Side-chain substitutions in a minibinder against a DsrE family protein

The target was a bacterial protein of the DsrE family, possibly a single domain of a longer chain.

Target sequence: MTNKVLIALSCGTNNTNRSTRGFHLATVAHKEGKEVTMFLLDEAVYLAKEGLIEHVRAATGDVADDLLTYLQAHEVPILVCTPCAKARRIAEEDLIEGAKMAPATELIRLSCESAVISL

The starting design was a helical minibinder of 80 residues: SSEEDEINERARGEIFAREVRMAMEDEEERRDLEELLMEMPDESFRNFVDMFRRYAPEEGFDAEMQERAREMIRKREESS

In silico complex, binder last:
């Protein structure tokens, strides 16, 4: 059984409860000692664009920006789907600190070696 | 609940298969996928094959693309 966890998040501002839950699950998994990677796809790539995550809040009051700060402080990788970002005109220099572009083959690799939670 | 588990499992498979299809549509990424399959550990490769066979037929793979993917799988299997 692997200690690796992949959080594949596809929702962004279009579903703030699910997008915040994705960040929350990543922090919980990391606090439990798992090797966590977040992979942002589709609408979620906007969450990695500088200035946007501050506006994401779940109905429960959880704030995605606070959860992101935790992940950045612990150097949890935040990967951004390259074709998804390109289609949305998000360049590498637009990304928040700690986030980087990644190709489909990286998602495929992580999916084959990790426990996967897709949101 | 087991219904929620089935829905989550399906979403995971659909995302995986979609990303494989997208990688195969771009020549550079397709070569990267071929290399990945040749280099990944046996357990990871078995996971790839299991997920691909389970989900790819339903995720927009035409017959030519399915055959190319099977060829990649065979190439790794023959090298093992």
């Amino acid at each position: 059984m692997t200690n690796k966890v992949l959080i594949a998040l596809s929702c962004g501002t279009n579903n703030t409860n699910r997008s915040t839950r994705g960040f929350h699950l990543a922090t919980v998994a990391h606090k439990e000692g798992k090797e966590v990677t977040m992979f942002l796809l589709d609408e979620a790539v906007y969450l990695a664009k500088e200035g946007l995550i501050e506006h994401v809040r779940a109905a429960t009051g959880d704030v995605a920006d606070d959860l992101l700060t935790y992940l950045q402080a612990h150097e949890v990788p935040i990967l951004v789907c390259t074709p998804c970002a390109k289609a949305r005109r998000i360049a590498e220099e637009d990304l928040i600190e700690g986030a980087k572009m990644a190709p489909a083959t990286e998602l495929i690799r992580l999916s084959c070696e990790s426990a996967v939670i897709s949101l | 609940s087991s219904e929620e588990d089935e829905i989550n499992e399906r979403a995971r498979g659909e995302i995986f298969a979609r990303e494989v299809r997208m990688a195969m549509e771009d020549e550079e990424e397709r070569r990267d996928l071929e290399e990945l399959l040749m280099e990944m550990p046996d357990e990871s490769f078995r996971n790839f094959v299991d997920m691909f066979r389970r989900y790819a037929p339903e995720e927009g793979f035409d017959a030519e693309m399915q055959e190319r993917a099977r060829e990649m799988i065979r190439k790794r299997e023959e090298s093992s």

The site on the target centred on a helix running from Ala104 to Glu113, whose Leu107, Ile108 and Cys112 offered a largely nonpolar surface. Beside it lay strand residues, including Ala8, Leu41, Val116 and Ser118, and the acidic loop residue Asp42. All structures and binding effects described here were inferred by computation, and none was observed in an experiment. Each variant was compared with the reference, the best design up to that point, which at first was the starting design.

The first variant carried F48H, and predicted affinity fell sharply. In the reference, Phe48 on the binder's third helix rested against target Ile108 and Cys112. With histidine there, no reliable binding arrangement emerged. Histidine keeps a flat ring but is smaller and more polar, which probably suited this nonpolar patch poorly.

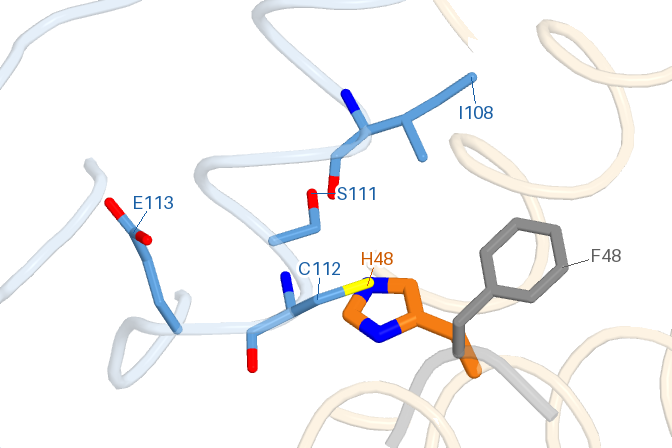
F48H laid onto the earlier design's pose near target Ile108, Ser111, Cys112 and Glu113, with the old side chain gray, the new one orange and target residues blue. Throughout, dashed lines are the polar contacts of just the one model drawn; the description keeps to bonds found in a majority of the models.

The pair L33S/N47W underperformed badly in silico. Binder Leu33, on the second helix, had covered target Ile108, while Asn47, on the third, had lain against target Cys112 and hydrogen-bonded to its backbone. The variant could not be placed with confidence. Serine gave up nonpolar surface and tryptophan put a bulky ring in place of a small amide, so either could have been responsible.

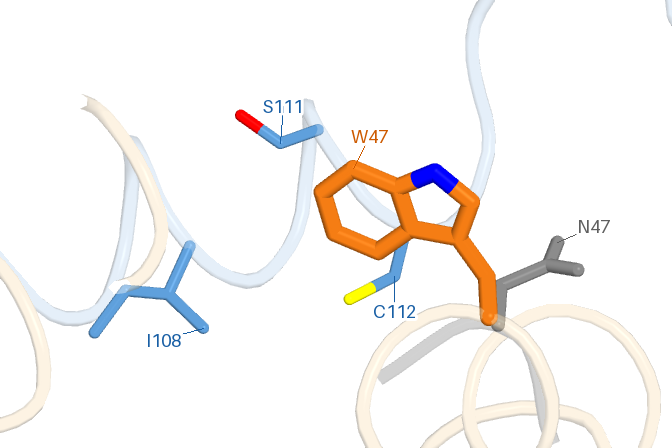
N47W laid onto the earlier design's pose, with target Ile108, Ser111 and Cys112.

With A11T, computed binding went up. Ala11, on the binder's first helix, had made no lasting contact, whereas threonine reached target Ser118. Its slightly larger, partly polar side chain plausibly filled a gap beside the strand. This variant became the reference.

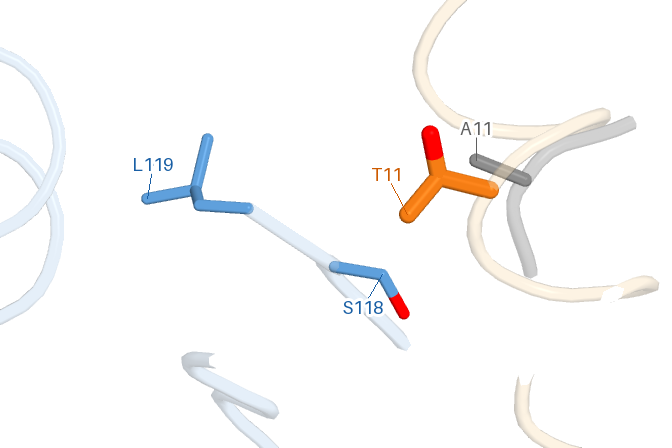
A11T beside target Ser118 and Leu119.

N8Q left predicted affinity essentially unchanged. Asn8, on the binder's first helix, had only grazed target Ser118 and Leu119. The longer glutamine hydrogen-bonded to the backbone of target Val116 and leaned on Ile117. An exposed hydrogen bond may gain little because it replaces one to water. The substitution was not kept.

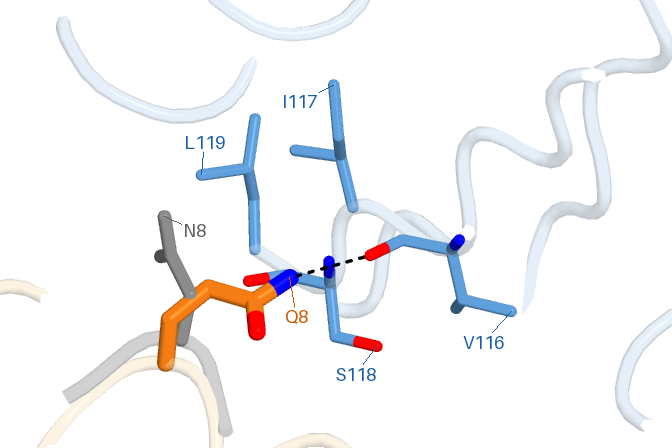
N8Q with target Val116, Ile117, Ser118 and Leu119.

F16I/E19K was predicted to weaken binding greatly. On the binder's first helix, Phe16 had lightly touched target Ile108, Ser111 and Cys112, and Glu19 had lain against target Leu41, Ala104 and Leu107. The variant had no dependable pose. It both lost an aromatic ring and placed a long, positive side chain by a nonpolar surface, and these effects could not be separated.

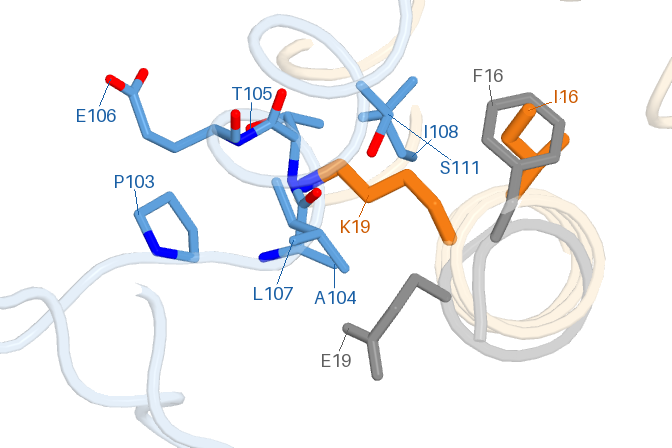
F16I/E19K laid onto the earlier design's pose, with target residues Pro103 to Ile108 and Ser111.

N8Y/E29Q was expected to hurt binding. Binder Tyr8 brushed the target's Arg18 and Leu119, where asparagine had brushed Ser118 and Leu119. On the binder's second helix, Gln29 kept the glutamate's faint contact with target Ala104 and Thr105 but not with Pro103. Such marginal contacts did not explain the decline.

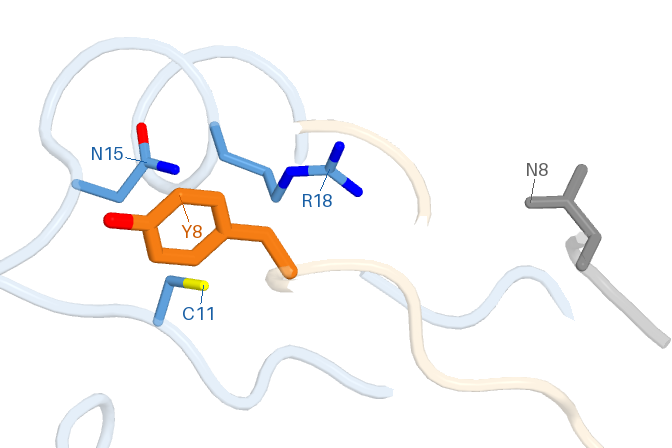
N8Y near target Cys11, Asn15 and Arg18, with the old binder laid onto the new pose.

For L33E, computed binding dropped steeply. The leucine's contact with target Ile108 gave way to a complex that could not be modelled reliably. Burying a carboxylate against a hydrocarbon side chain is costly, and both this variant and the earlier one containing serine were consistent with a need for nonpolar character at binder position 33.

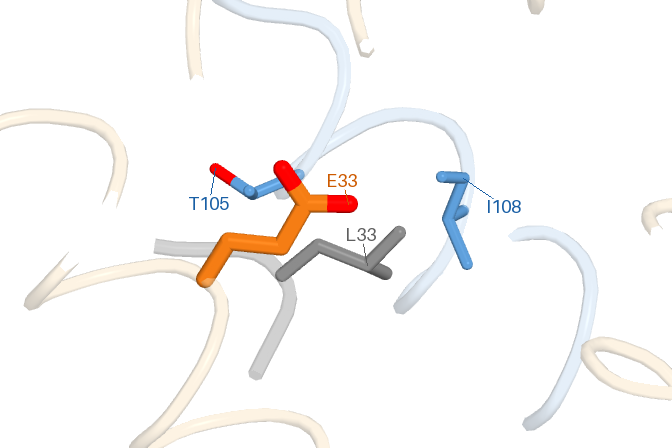
L33E near target Thr105 and Ile108.

The E19A variant outperformed the reference in silico. Binder Glu19 had been set against target Leu41, Ala104 and Leu107, none of which could offset its charge. Alanine sat against Leu107 and Ile108, and binder Ile15, one turn away, gained contact with target Ala8, Leu107 and Ser118. Removing a bulky, charged group probably let the first helix settle more snugly. The new reference carried A11T/E19A.

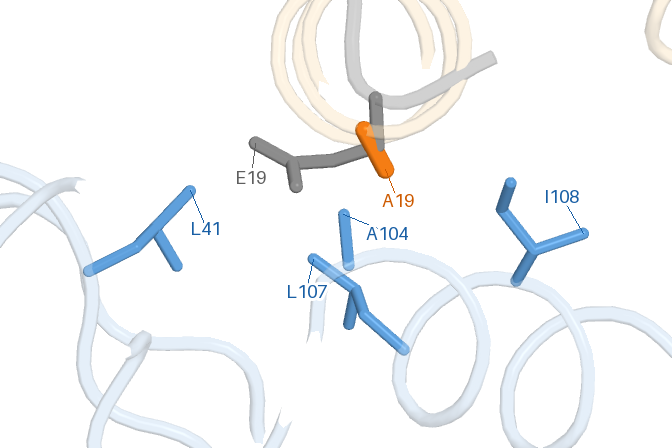
E19A with target Leu41, Ala104, Leu107 and Ile108.

F48L brought a large fall in predicted affinity. Where binder Phe48 had covered target Ile108 and Cys112, leucine scarcely reached Ile108. Contacts also shifted elsewhere: binder Thr11 and Arg12 gained some, while Ile15 lost target Leu41 and Glu29 loosened from Ala104 and Thr105. Together with the histidine result, this suggested that the position needed both the size and the nonpolar character of phenylalanine.

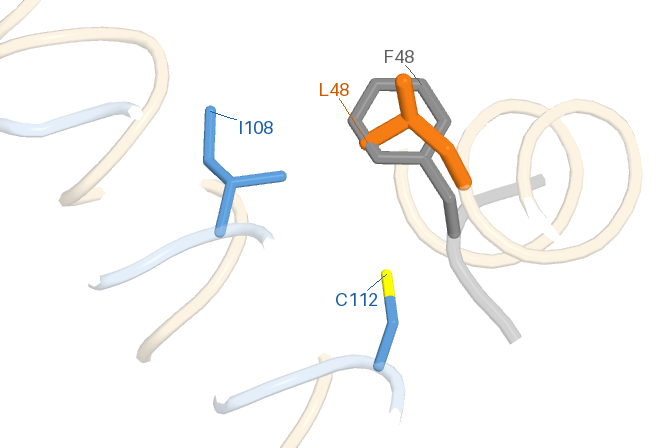
F48L with target Ile108 and Cys112.

With A19V, computed binding went down by a wide margin. Valine kept the alanine's contacts with target Leu107 and Ile108 and added Ala104. However, binder Ile15 lost target Ala8 and Ser118, and binder Met22 lost Ala104. The branched side chain may have propped the helix away from the surface. Since alanine had also done better than glutamate, small size appeared to matter here.

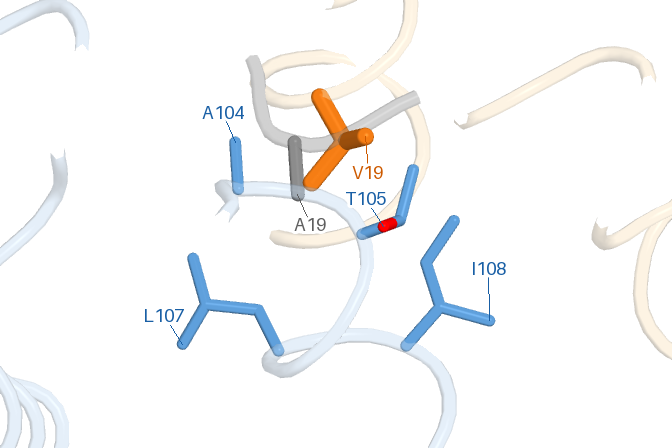
A19V with target Ala104, Thr105, Leu107 and Ile108.

I7V/E29L made no appreciable difference in silico. Binder Ile7, on the first helix, had just reached the target's Arg18, and valine made no persistent contact. In this reference, binder Glu29 lay against target Pro103 and Ala104 and hydrogen-bonded to Ala104 and Thr105. Leucine kept none of this, and the Thr11 contact with target Ser118 and the Asp32 contact with target Thr105 also disappeared. The contacts did not explain the neutral result, though it suggested that Glu29 was dispensable. The reference stayed as it was.

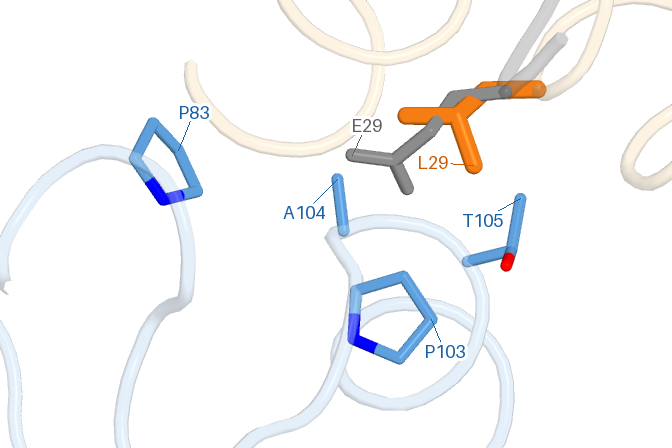
E29L near target Pro83, Pro103, Ala104 and Thr105.

A23F/E29Q was expected to hurt binding severely. Binder Ala23, on the first helix, had been in light contact with target Ala104, Thr105 and Ile108, close to the hydrogen bonds made by Glu29. No convincing pose was found for the variant. A phenyl ring may have been too large for that space, but the glutamine, also present in an earlier weaker variant, could have contributed.

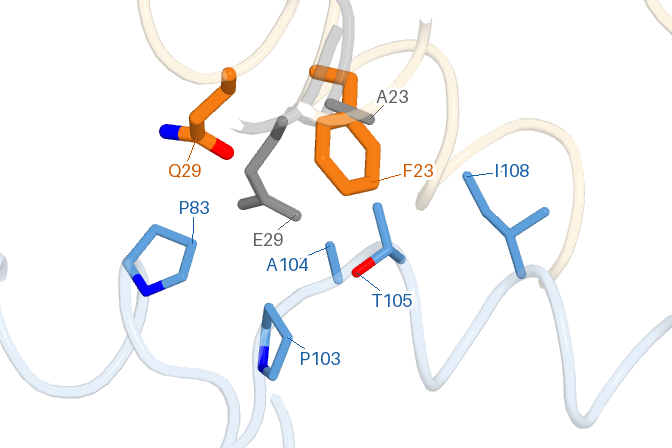
A23F/E29Q with target Pro83, Pro103, Ala104, Thr105 and Ile108.

Predicted affinity fell markedly with L36F. Leu36, on the binder's second helix, had lain against target Ile108 and Arg109, and phenylalanine touched both of these and Thr105. Binder Thr11, Arg12 and Phe16 also gained contacts, but Ile15 lost target Leu41, and Glu29 lost packing on Ala104 and its bond to the Thr105 backbone. The rigid ring probably disturbed the fit of the helices despite its wider reach.

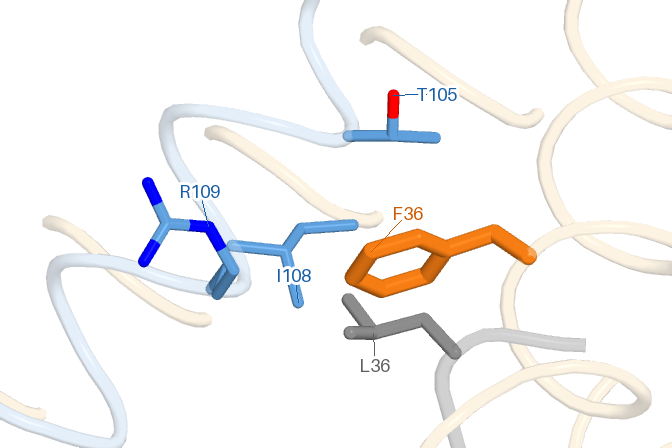
L36F with target Thr105, Ile108 and Arg109.

E3M/N8Q was predicted to strengthen binding. Neither glutamate nor methionine at position 3, near the start of the binder's first helix, held any contact with the target. Binder Asn8 had by now formed hydrogen bonds with target Ser118, whereas Gln8 only skimmed Ala115 and Val116. Binder Arg12, however, gained hydrogen bonds to the backbone of target Ser111, Cys112 and Ser114, while Ile15 lost target Leu41, Met22 lost Pro83, and Glu29 lost a bond to Thr105. Arginine suits the free carbonyls at the end of a helix, which may have accounted for the gain. N8Q alone had been neutral on an earlier reference, so neither substitution could be credited separately. Both were carried forward.

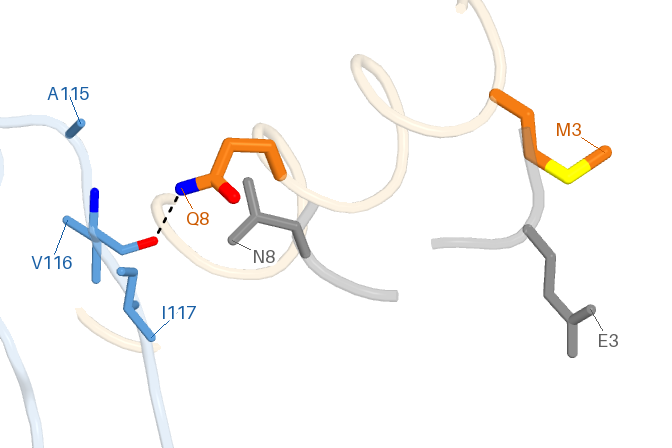
E3M/N8Q with target Ala115, Val116 and Ile117, the old binder laid onto the new pose.

The E9I/F16V variant fell far short of the reference in silico. Binder Glu9, on the first helix, had made no stable contact, while Phe16 had packed against target Ile108 and Cys112. The variant lacked a trustworthy pose. Loss of the ring was a plausible cause, as with F16I/E19K, although position 16 was never changed alone.

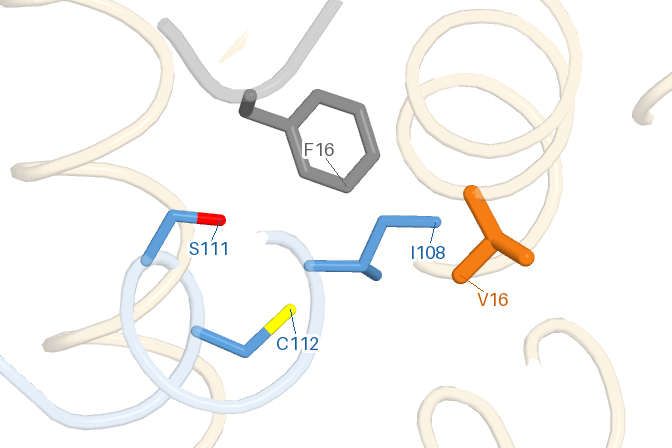
F16V laid onto the earlier design's pose, with target Ile108, Ser111 and Cys112.

After M38L, computed binding went down substantially. Neither side chain at this position on the binder's second helix engaged the target. Yet binder Leu33 moved from target Ile108 to Thr105, Leu36 also picked up Thr105, and Glu29 lost part of its hold on Ala104 and Thr105. The effect was presumably indirect, perhaps through a shift of the helix within the binder.

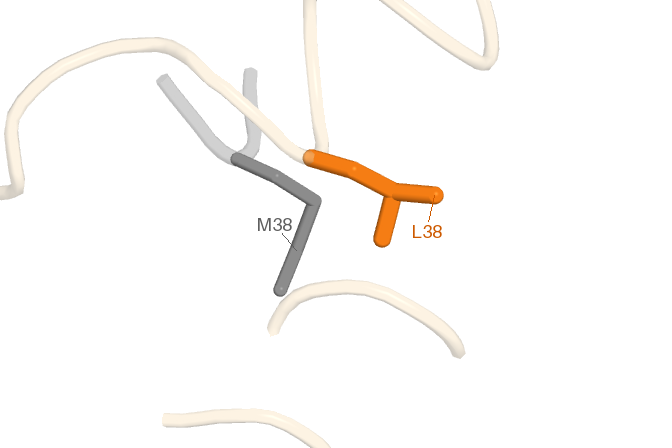
M38L, with no target residue close enough to be drawn.

The best design overall carried E3M/N8Q/A11T/E19A. It far outperformed the starting design in silico, and its interface was modelled with confidence.

Final sequence: SSMEDEIQERTRGEIFARAVRMAMEDEEERRDLEELLMEMPDESFRNFVDMFRRYAPEEGFDAEMQERAREMIRKREESS

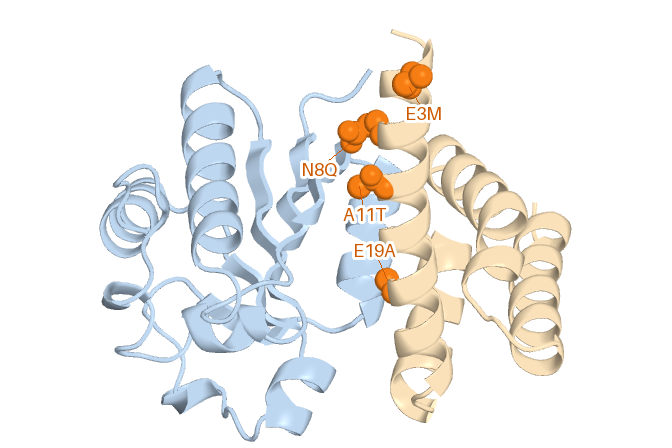
The whole final complex, with the target pale blue, the binder pale orange and the side chains that differ from the start as orange spheres.

The predictions favored a closely fitted nonpolar cover over target Ile108 and Cys112, supplied by binder Phe16, Val20, Leu33, Leu36, Met40, Phe48 and Met51. The evidence was clearest for phenylalanine at 48, a nonpolar residue at 33 and leucine over phenylalanine at 36, and more tentative for an aromatic ring at 16. Facing target Leu107, they favored a small alanine at binder position 19, with Ile15 and Thr11 lying along the neighbouring strands. Polar groups bordered this core in the final model: binder Arg12 and Asn47 bonded to the target backbone around Cys112, and binder Arg18 paired with target Asp42, although none was tested alone. The predictions argued against charged or polar groups facing Ile108, extra bulk at positions 19, 36 and possibly 23, and leucine in place of Met38, even though that residue lay away from the target.